# Fitting a nanobody to a charged face of a DUF5615 protein

A surface rich in lysine and arginine poses an awkward chemical problem. Their charged tips are comfortable in water, so a binder that covers them must offer something in return, while also fitting the nonpolar groups in between. Our target, a bacterial DUF5615 domain-containing protein, presents this mixture across a helix and a nearby strand.

Target sequence: MSFLRRSWKKLRIVVDENVDYRIMKYLRNEGFNIISVLEDYRSISDQAVLSLAKEKGALILTEDKDFGGWVFSYKEKNIGIIFLRYKPNEIKEISHTLLRLLQKYGSALTKKFTVIRANKIRIRELL

Starting nanobody (VHH): QVQLVESGGALVQPGGSLRLSCAASGFSSEMSDMRWYRQAPGKEREWVATISDDSSFKAYEDSVKGRFTISRDDARNTVYLQMNSLKPEDTAVYYCAKLVQLGPELDFQFSWGQGTQVTVSS

A model of the two together, with the target as the first chain:
């Protein structure tokens, strides 16, 4: 066993309000430390979500394609962001892909710009 | 480069059983969960089941839960799908897939097998 099984338990994830609630609940039920914008902060701006994630040292999970433009505009380099791109009938599939990525590579996604689709993952450095 | 080869597809009667195999060869990334998909004529390819690289995580699409079992034999680099209580609705081409790392970067994309036909009919 060359990989620490529980290292992902310390990972914090801010889940933007546009993420399907079923995905957020799935991650929480699997034991991730979830900060839900929908439940706790509701109707805050993308800038406020970024500030929250920065304060908590958390990854951001979002479905908003425009969030990437906000990160580039702020030149933020110390926040990892995960964008989900999926069809409504892919919620279980994308949830499993996301779970496994986070369990195996979650700490490597800090400071990264990650796009997750049902059948593809692209990870880029933040500029 | 990962190559995936499915086998075991056949014509079976409703209520019957079938075991599919997916043999993997070539380079394997640390993201080595194996998945089964199926595609019926005129429909989109749909996820069926997933098994993690250490078999500690298994998941199934609701319509096959309790009837299908995914397993792996690491000595043979092979993943299996045991399909019991087969129904006409299970008729499809079955594919195995895994996310493979593209180059030295941490990008992943599915590598697919060629598929194996399962037909459930009287």
């Amino acid at each position: 066993m060359s990989f620490l099984r529980r290292s992902w338990k310390k990972l914090r994830i801010v889940v933007d309000e546009n993420v399907d609630y079923r995905i957020m609940k799935y991650l929480r039920n699997e034991g991730f430390n979830i900060i839900s914008v929908l439940e706790d902060y509701r109707s805050i701006s993308d800038q406020a979500v970024l500030s929250l994630a920065k304060e908590k040292g958390a990854l951001i999970l979002t479905e908003d394609k425009d969030f990437g433009g906000w990160v580039f505009s702020y030149k933020e380099k110390n926040i990892g962001i995960i964008f989900l791109r999926y069809k409504p009938n892919e919620i279980k599939e994308i949830s499993h892909t996301l779970l496994r990525l986070l369990q195996k590579y979650g700490s490597a996604l800090t400071k990264k710009f990650t796009v997750i689709r049902a059948n593809k993952i692209r990870i880029r450095e933040l500029l | 480069q990962v190559q995936l080869v499915e086998s075991g597809g056949a014509l079976v009667q409703p209520g019957g059983s079938l075991r599919l195999s997916c043999a993997a060869s070539g380079f394997s990334s640390e993201m080595s969960d194996m998945r089964w998909y199926r595609q019926a004529p005129g429909k989109e390819r749909e996820w069926v089941a997933t098994i993690s690289d250490d078999s500690s995580f298994k998941a199934y699409e609701d319509s096959v839960k309790g009837r299908f079992t995914i397993s792996r034999d690491d000595a043979r680099n092979t993943v299996y799908l045991q399909m019991n209580s087969l129904k006409p609705e299970d008729t499809a081409v079955y594919y195995c897939a895994k996310l493979v790392q593209l180059g030295p970067e941490l990008d992943f994309q599915f590598s697919w097998g060629q598929g194996t036909q399962v037909t459930v009919s009287s």

All structures and outcomes here come from comparing computed models, not from measurement. Numbering runs sequentially along each chain, without an antibody scheme. Each step changes a binder residue in the baseline, the best design so far, and only improvements are carried forward.

## Step 1: S52→Y

Against the starting baseline, S52→Y is predicted to be worse. Serine 52, in the CDR2 loop, only grazes the target's R100. With tyrosine there, the binder cannot be placed reliably, so we have no new contacts to read. The ring may simply be too large.

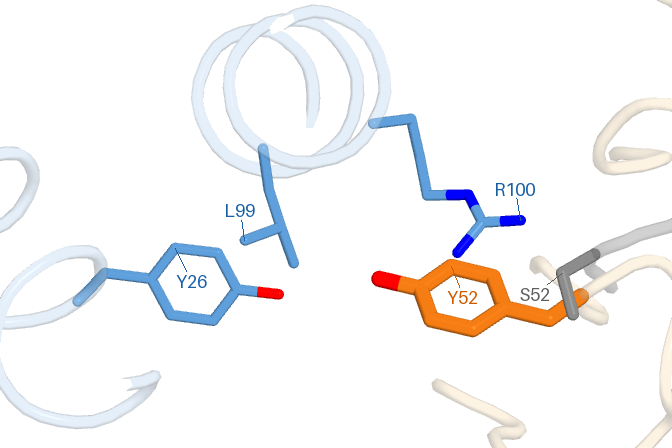
S52→Y, with the old side chain in gray, the new one in orange and target residues Y26, L99 and R100 in blue. Each close-up shows one of several predicted models, with close polar atoms joined by dashes; the description keeps to bonds found in a majority of the models.

## Step 2: R35→E

With R35→E in place, the modelled binder underperforms the baseline. This CDR1 arginine hydrogen-bonds to the target's T97, whereas the glutamate variant has no dependable pose. A shorter, negative side chain may miss that bond and repel the target's nearby E93.

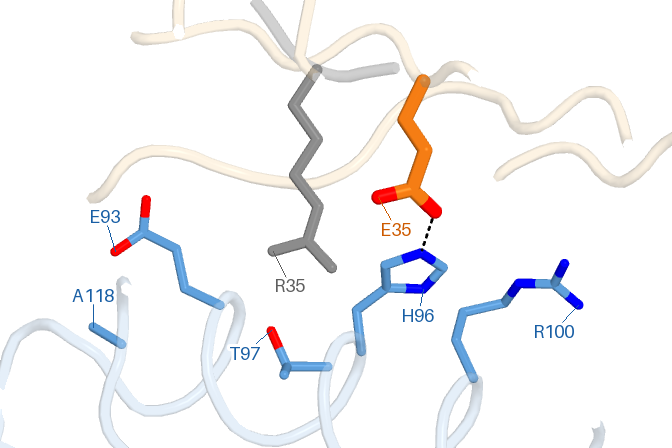
R35→E beside target residues E93, H96, T97, R100 and A118.

## Step 3: F108→E

After F108→E, predicted affinity falls. In CDR3, F108 rests against the target's Y105 and I121, and its backbone hydrogen-bonds to that of I121. The variant's placement is uncertain, but a carboxylate is probably a poor substitute for a ring against these largely nonpolar partners.

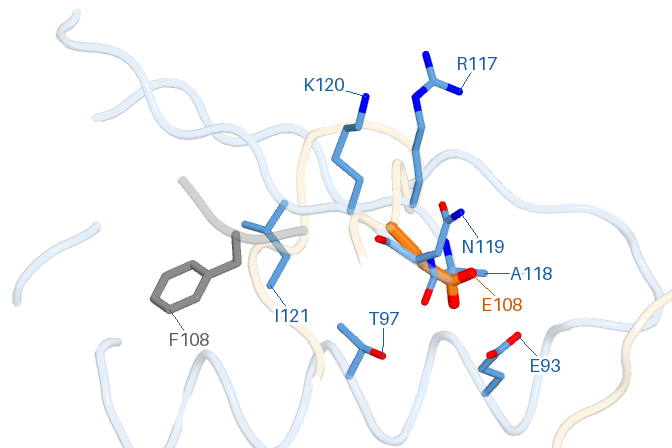
F108→E laid onto the earlier design's pose, with target residues including N119, K120 and I121.

## Step 4: D53→I

The D53→I variant's grip is expected to be looser than before. D53, in CDR2, forms salt bridges with R100 and K104 on the target helix. Isoleucine has no charge to offer them, which may be why no convincing complex emerges.

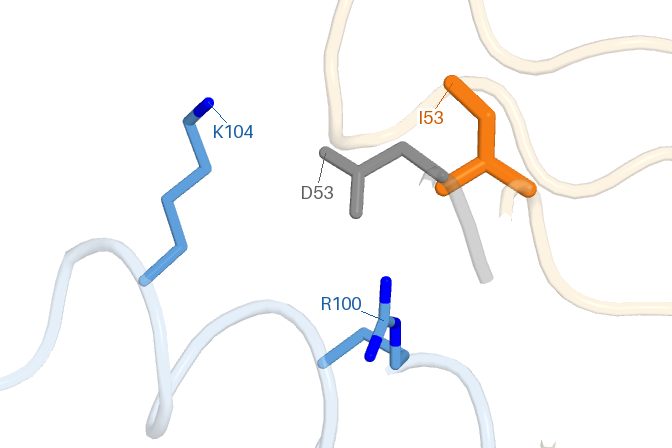
D53→I with target residues R100 and K104.

## Step 5: D107→E

D107→E amounts to a large predicted improvement. The CDR3 aspartate lies against the target's R122, hydrogen-bonds to the I123 backbone and pairs with R124. Glutamate keeps the R122 contact and, in this model, trades the others for packing and a salt bridge with the target's K120.

Elsewhere, binder R35 gains a salt bridge to target E93 and a hydrogen bond to the target's A118 backbone, while binder S52 settles against target R100. One extra methylene seems to let the whole interface seat better. E107 joins the baseline.

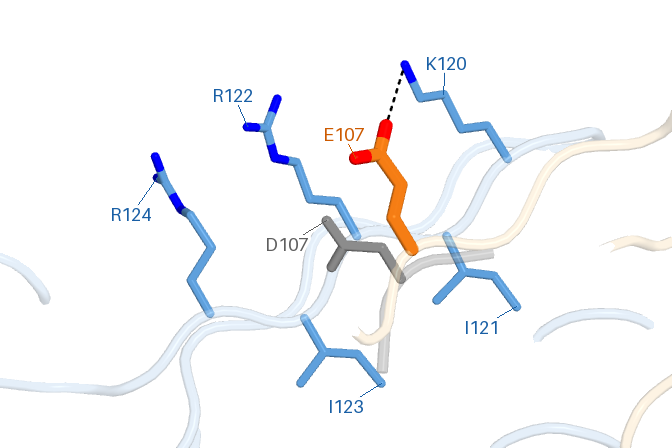
D107→E alongside target residues K120 through R124.

## Step 6: F110→Y

Compared with the new baseline, F110→Y is computed to be about equivalent. Either CDR3 residue leans on the target's N119 and shares a backbone hydrogen bond with it. The added hydroxyl finds no evident partner, and F110 stays.

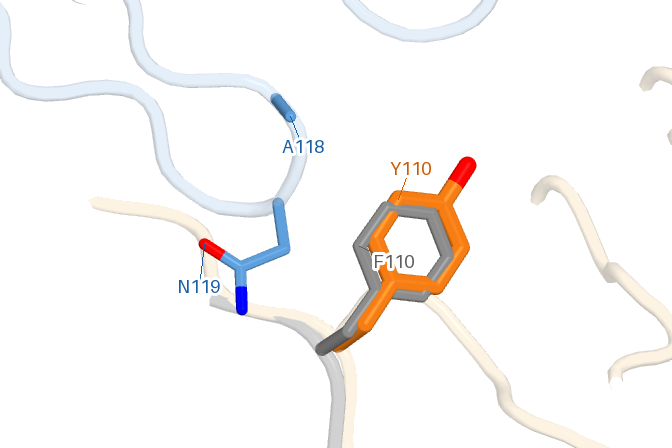
F110→Y near target residues A118 and N119.

## Step 7: M31→F

Carrying M31→F, the binder is predicted to outperform the baseline. The CDR1 methionine sits among the target's R100, L101, K104 and Y105. Phenylalanine keeps these neighbours and also reaches I121 on the target strand, suggesting that its ring better fills the space between helix and strand. Next door, binder E30 swaps a backbone hydrogen bond to target K104 for a salt bridge. The baseline now includes F31 and E107.

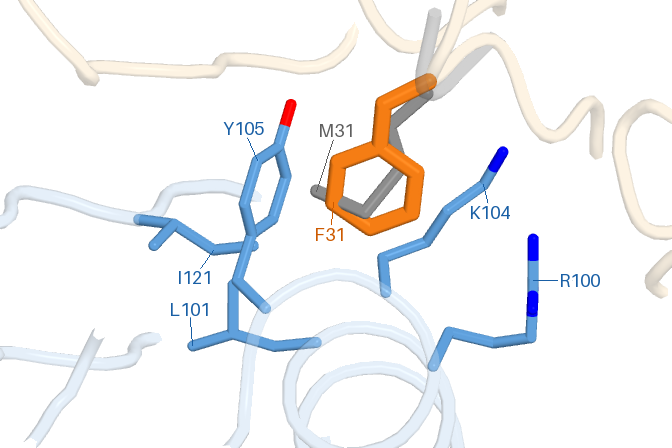
M31→F among target residues R100, L101, K104, Y105 and I121.

## Step 8: F110→W

Following F110→W, predicted affinity holds roughly steady. Tryptophan preserves the contacts with target N119 and adds a hydrogen bond to the target's A118 backbone, but binder R35 loses its own bond there. Binder L99 also meets target I121, and binder E30 reverts to its backbone bond. The gains and losses may cancel, and F110 remains.

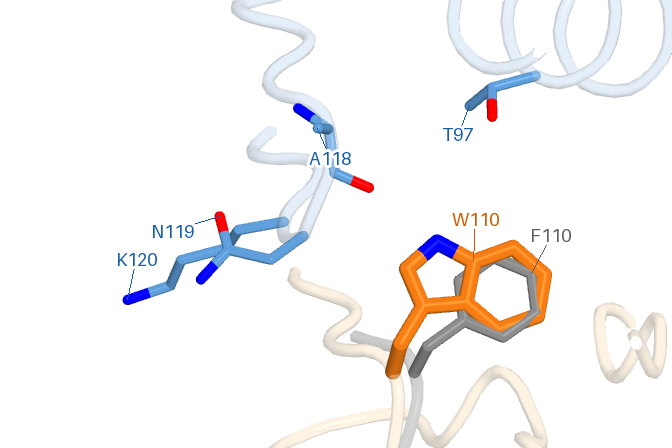
F110→W with target residues T97, A118, N119 and K120.

## Step 9: R35→F

The R35→F variant's modelled hold on the target is far looser. By now R35 centres a polar network, with a salt bridge to target E93 and hydrogen bonds to the target's T97 and the backbones of E93 and A118. A phenyl ring can supply none of these, a likely reason the variant lacks a trustworthy pose.

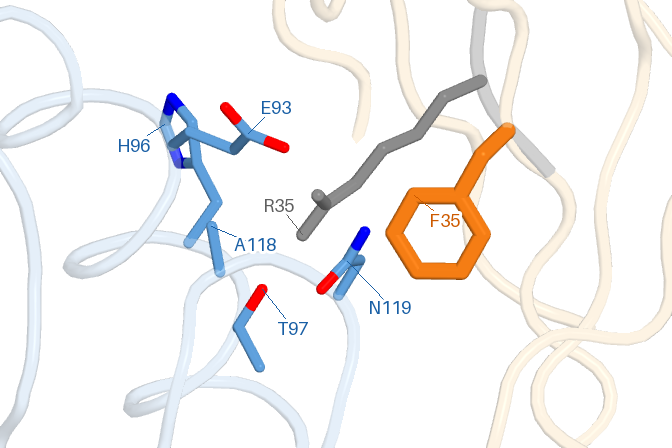
R35→F amid target residues E93, H96, T97, A118 and N119.

## Step 10: E30→D

E30→D comes out as a neutral change in the prediction. The shorter CDR1 acid keeps the salt bridge to target K104 and adds a hydrogen bond to it through the binder backbone. That brings no clear benefit, so E30 is retained.

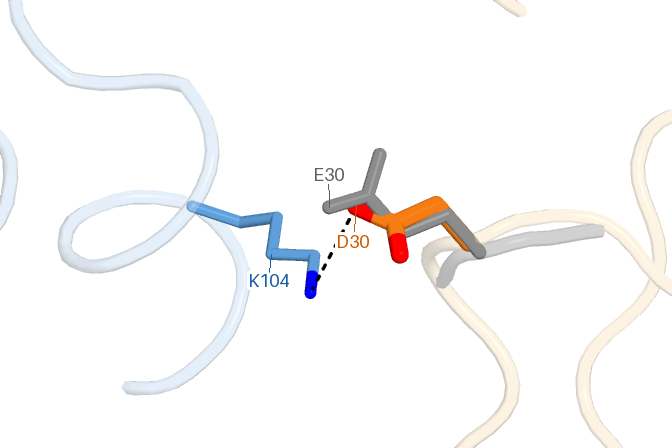
E30→D next to target residue K104.

## Step 11: E30→R

Set against the baseline, E30→R is predicted to be about level. Reversing the charge removes the salt bridge to target K104, and a backbone hydrogen bond appears instead. That salt bridge seems dispensable, perhaps because surrounding water weakens it.

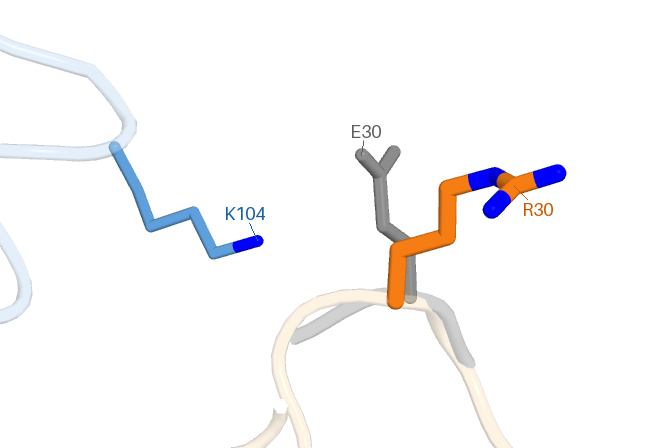
E30→R with target residue K104.

## Step 12: R35→V

With R35→V, the binder falls far below the baseline in the model. Valine is short and nonpolar, unable to reproduce arginine's bonds to the target's E93, T97 and A118, and no reliable arrangement is found. Acidic, aromatic and small replacements have all fared worse, pointing to a need for arginine's reach, charge and hydrogen-bond donors.

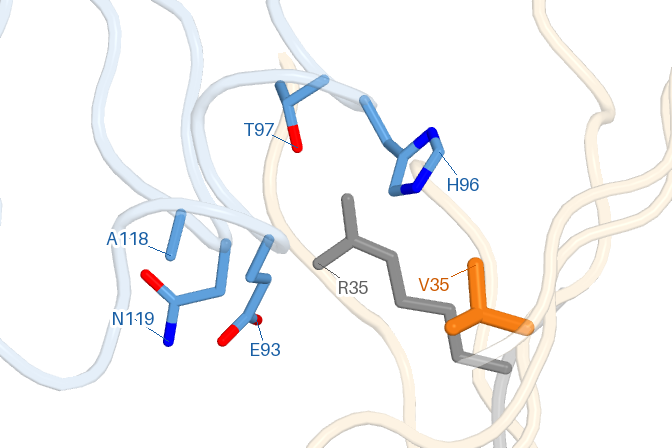
R35→V beside target residues E93, H96, T97, A118 and N119.

## Step 13: S52→M

On making S52→M, expected affinity drops sharply. Serine touches target R100, and methionine touches H96 as well. New hydrogen bonds link binder T50 to target H96 and binder E30 to target K104 and Y105, though E30 loses its salt bridge. Meanwhile, binder F31 loses contact with the target's L101 and I121. Taken with the tyrosine result, this suggests that bulk at position 52 keeps the binder from sitting close.

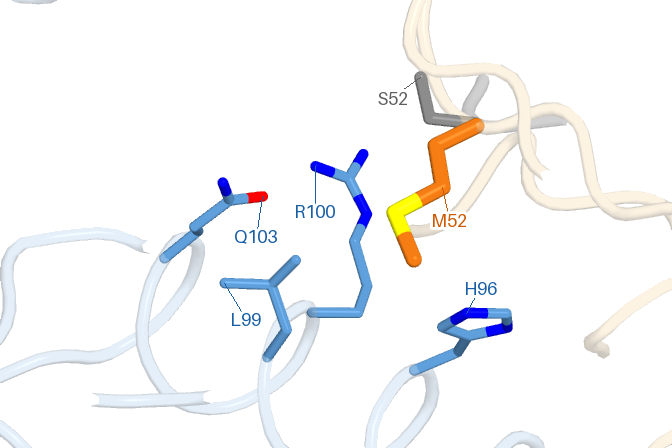
S52→M with target residues H96, L99, R100 and Q103.

## Step 14: T50→S

The T50→S variant's predicted grip is about as tight as before. Both CDR2 side chains merely brush target H96, so the methyl group appears to matter little. Binder E105 and E107 lose salt bridges to target R124 at no evident cost, a shift the local contacts do not explain. T50 stays.

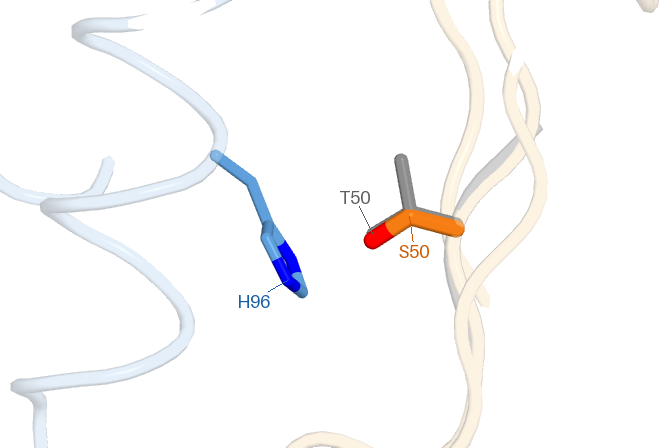
T50→S near target residue H96.

## Step 15: F31→I

F31→I is a large computed setback. Isoleucine still touches the target's K104 and Y105 but gives up R100, L101 and I121. Binder F57 also parts from target R100, and binder E30 exchanges its salt bridge for hydrogen bonds. A short, branched side chain apparently cannot reach as deep as methionine or phenylalanine, so being hydrophobic is not enough.

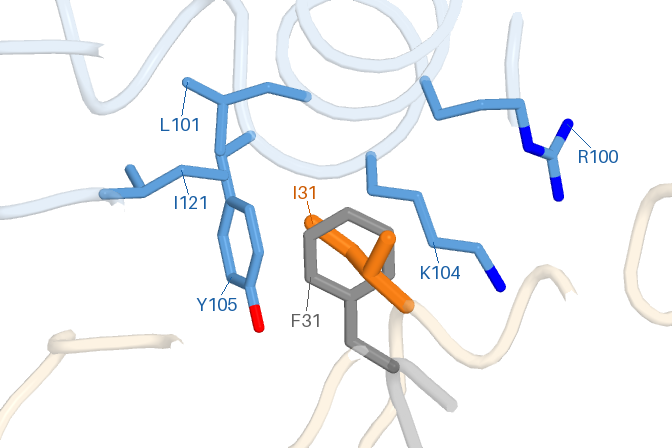
F31→I among target residues R100, L101, K104, Y105 and I121.

## Step 16: D33→Y

Relative to the baseline, D33→Y is predicted to be far worse. The CDR1 aspartate lies against target R100 and forms a salt bridge with it. Tyrosine contacts the target's H96 and R100 and hydrogen-bonds to H96 and the T97 backbone, but the charge pair is gone and the binder shifts.

Binder T50 now engages target E93 and binder D54 pairs with target R100. However, binder R35 loses hydrogen bonds to the target's E93 backbone and T97, and binder Y37 loses its bond to E93. The new contacts seem a poor trade for the disrupted network.

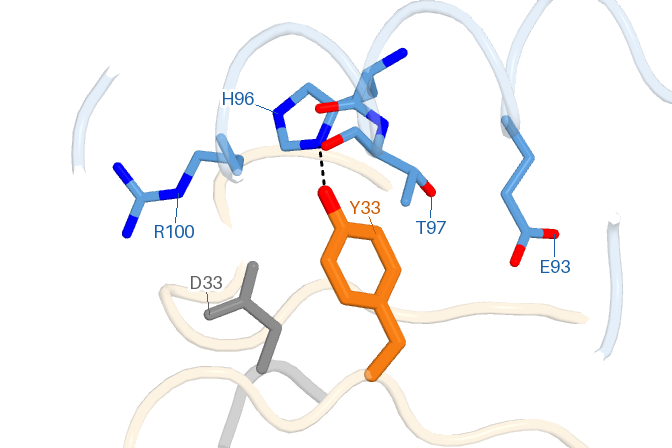
D33→Y with target residues E93, H96, T97 and R100.

## Step 17: D53→R

With D53→R in place, the binder is expected to trail the baseline by a wide margin. A positive charge replaces the acid that paired with target R100 and K104, and the pose becomes uncertain. Repulsion may add to the loss of salt bridges that isoleucine also suffers.

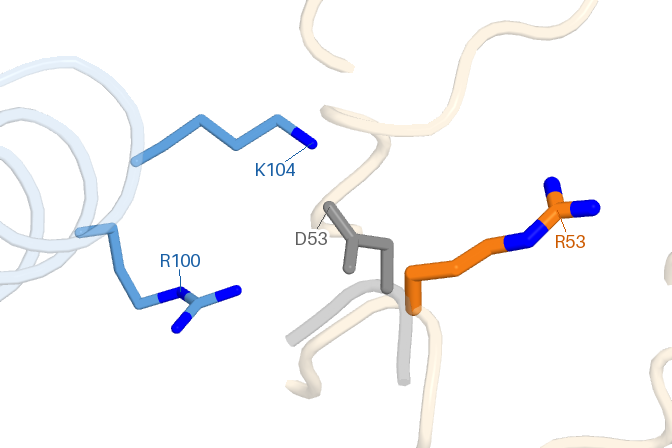
D53→R beside target residues R100 and K104.

## Step 18: S28→T

After S28→T, computed affinity is essentially maintained. Neither CDR1 residue makes lasting contact with the target. Salt bridges from binder E30 to target K104 and from binder E105 to target R124 drop out without an apparent penalty, and S28 is kept.

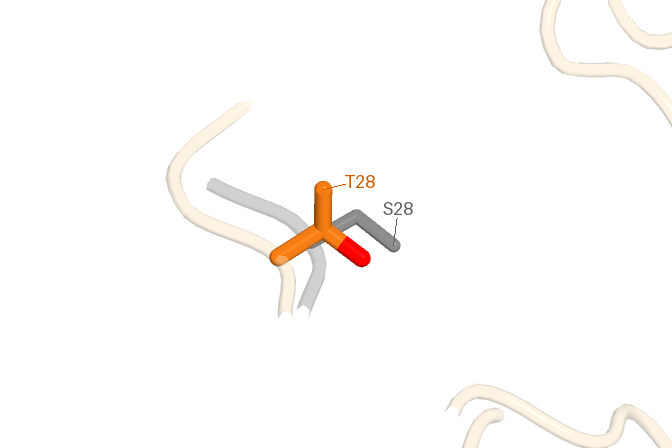
S28→T, with no target residue close enough to draw.

## What this target wants

The best design combines D107→E and M31→F, and is predicted to be far better than the start.

Final sequence: QVQLVESGGALVQPGGSLRLSCAASGFSSEFSDMRWYRQAPGKEREWVATISDDSSFKAYEDSVKGRFTISRDDARNTVYLQMNSLKPEDTAVYYCAKLVQLGPELEFQFSWGQGTQVTVSS

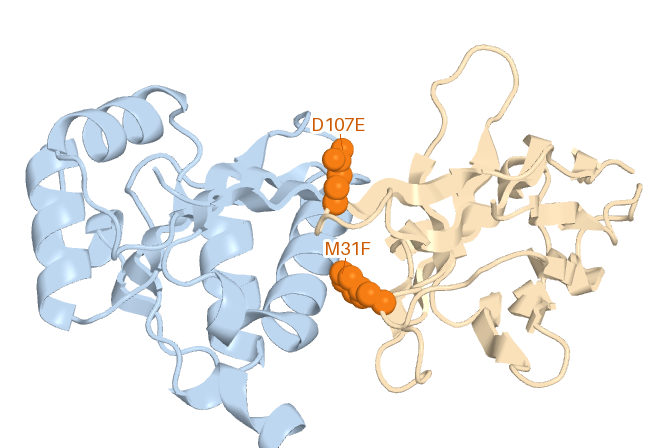
The final complex, with the target in pale blue, the binder in pale orange and the changed side chains F31 and E107 as orange spheres.

Along the target helix, the predictions favor acids at binder positions 33 and 53, facing the target's R100 and, for position 53, K104. They also favor arginine at binder position 35, linking the target's E93, T97 and A118. The binder's framework residues Y37, W47 and D62 touch this helix too, though their importance is untested.

Between helix and strand, the models prefer phenylalanine at binder positions 31 and 108, against the target's Y105 and I121. CDR3 follows the strand through backbone hydrogen bonds, with glutamate favored over aspartate at position 107. In the final model it pairs with the target's K120, R122 and R124.

Binder positions 28, 30, 50 and 110 tolerate the changes tried, although only aromatics are sampled at 110. The predictions argue against bulk at 52, a short branched residue at 31, an acid at 108, and giving up the charge at 33, 35 or 53.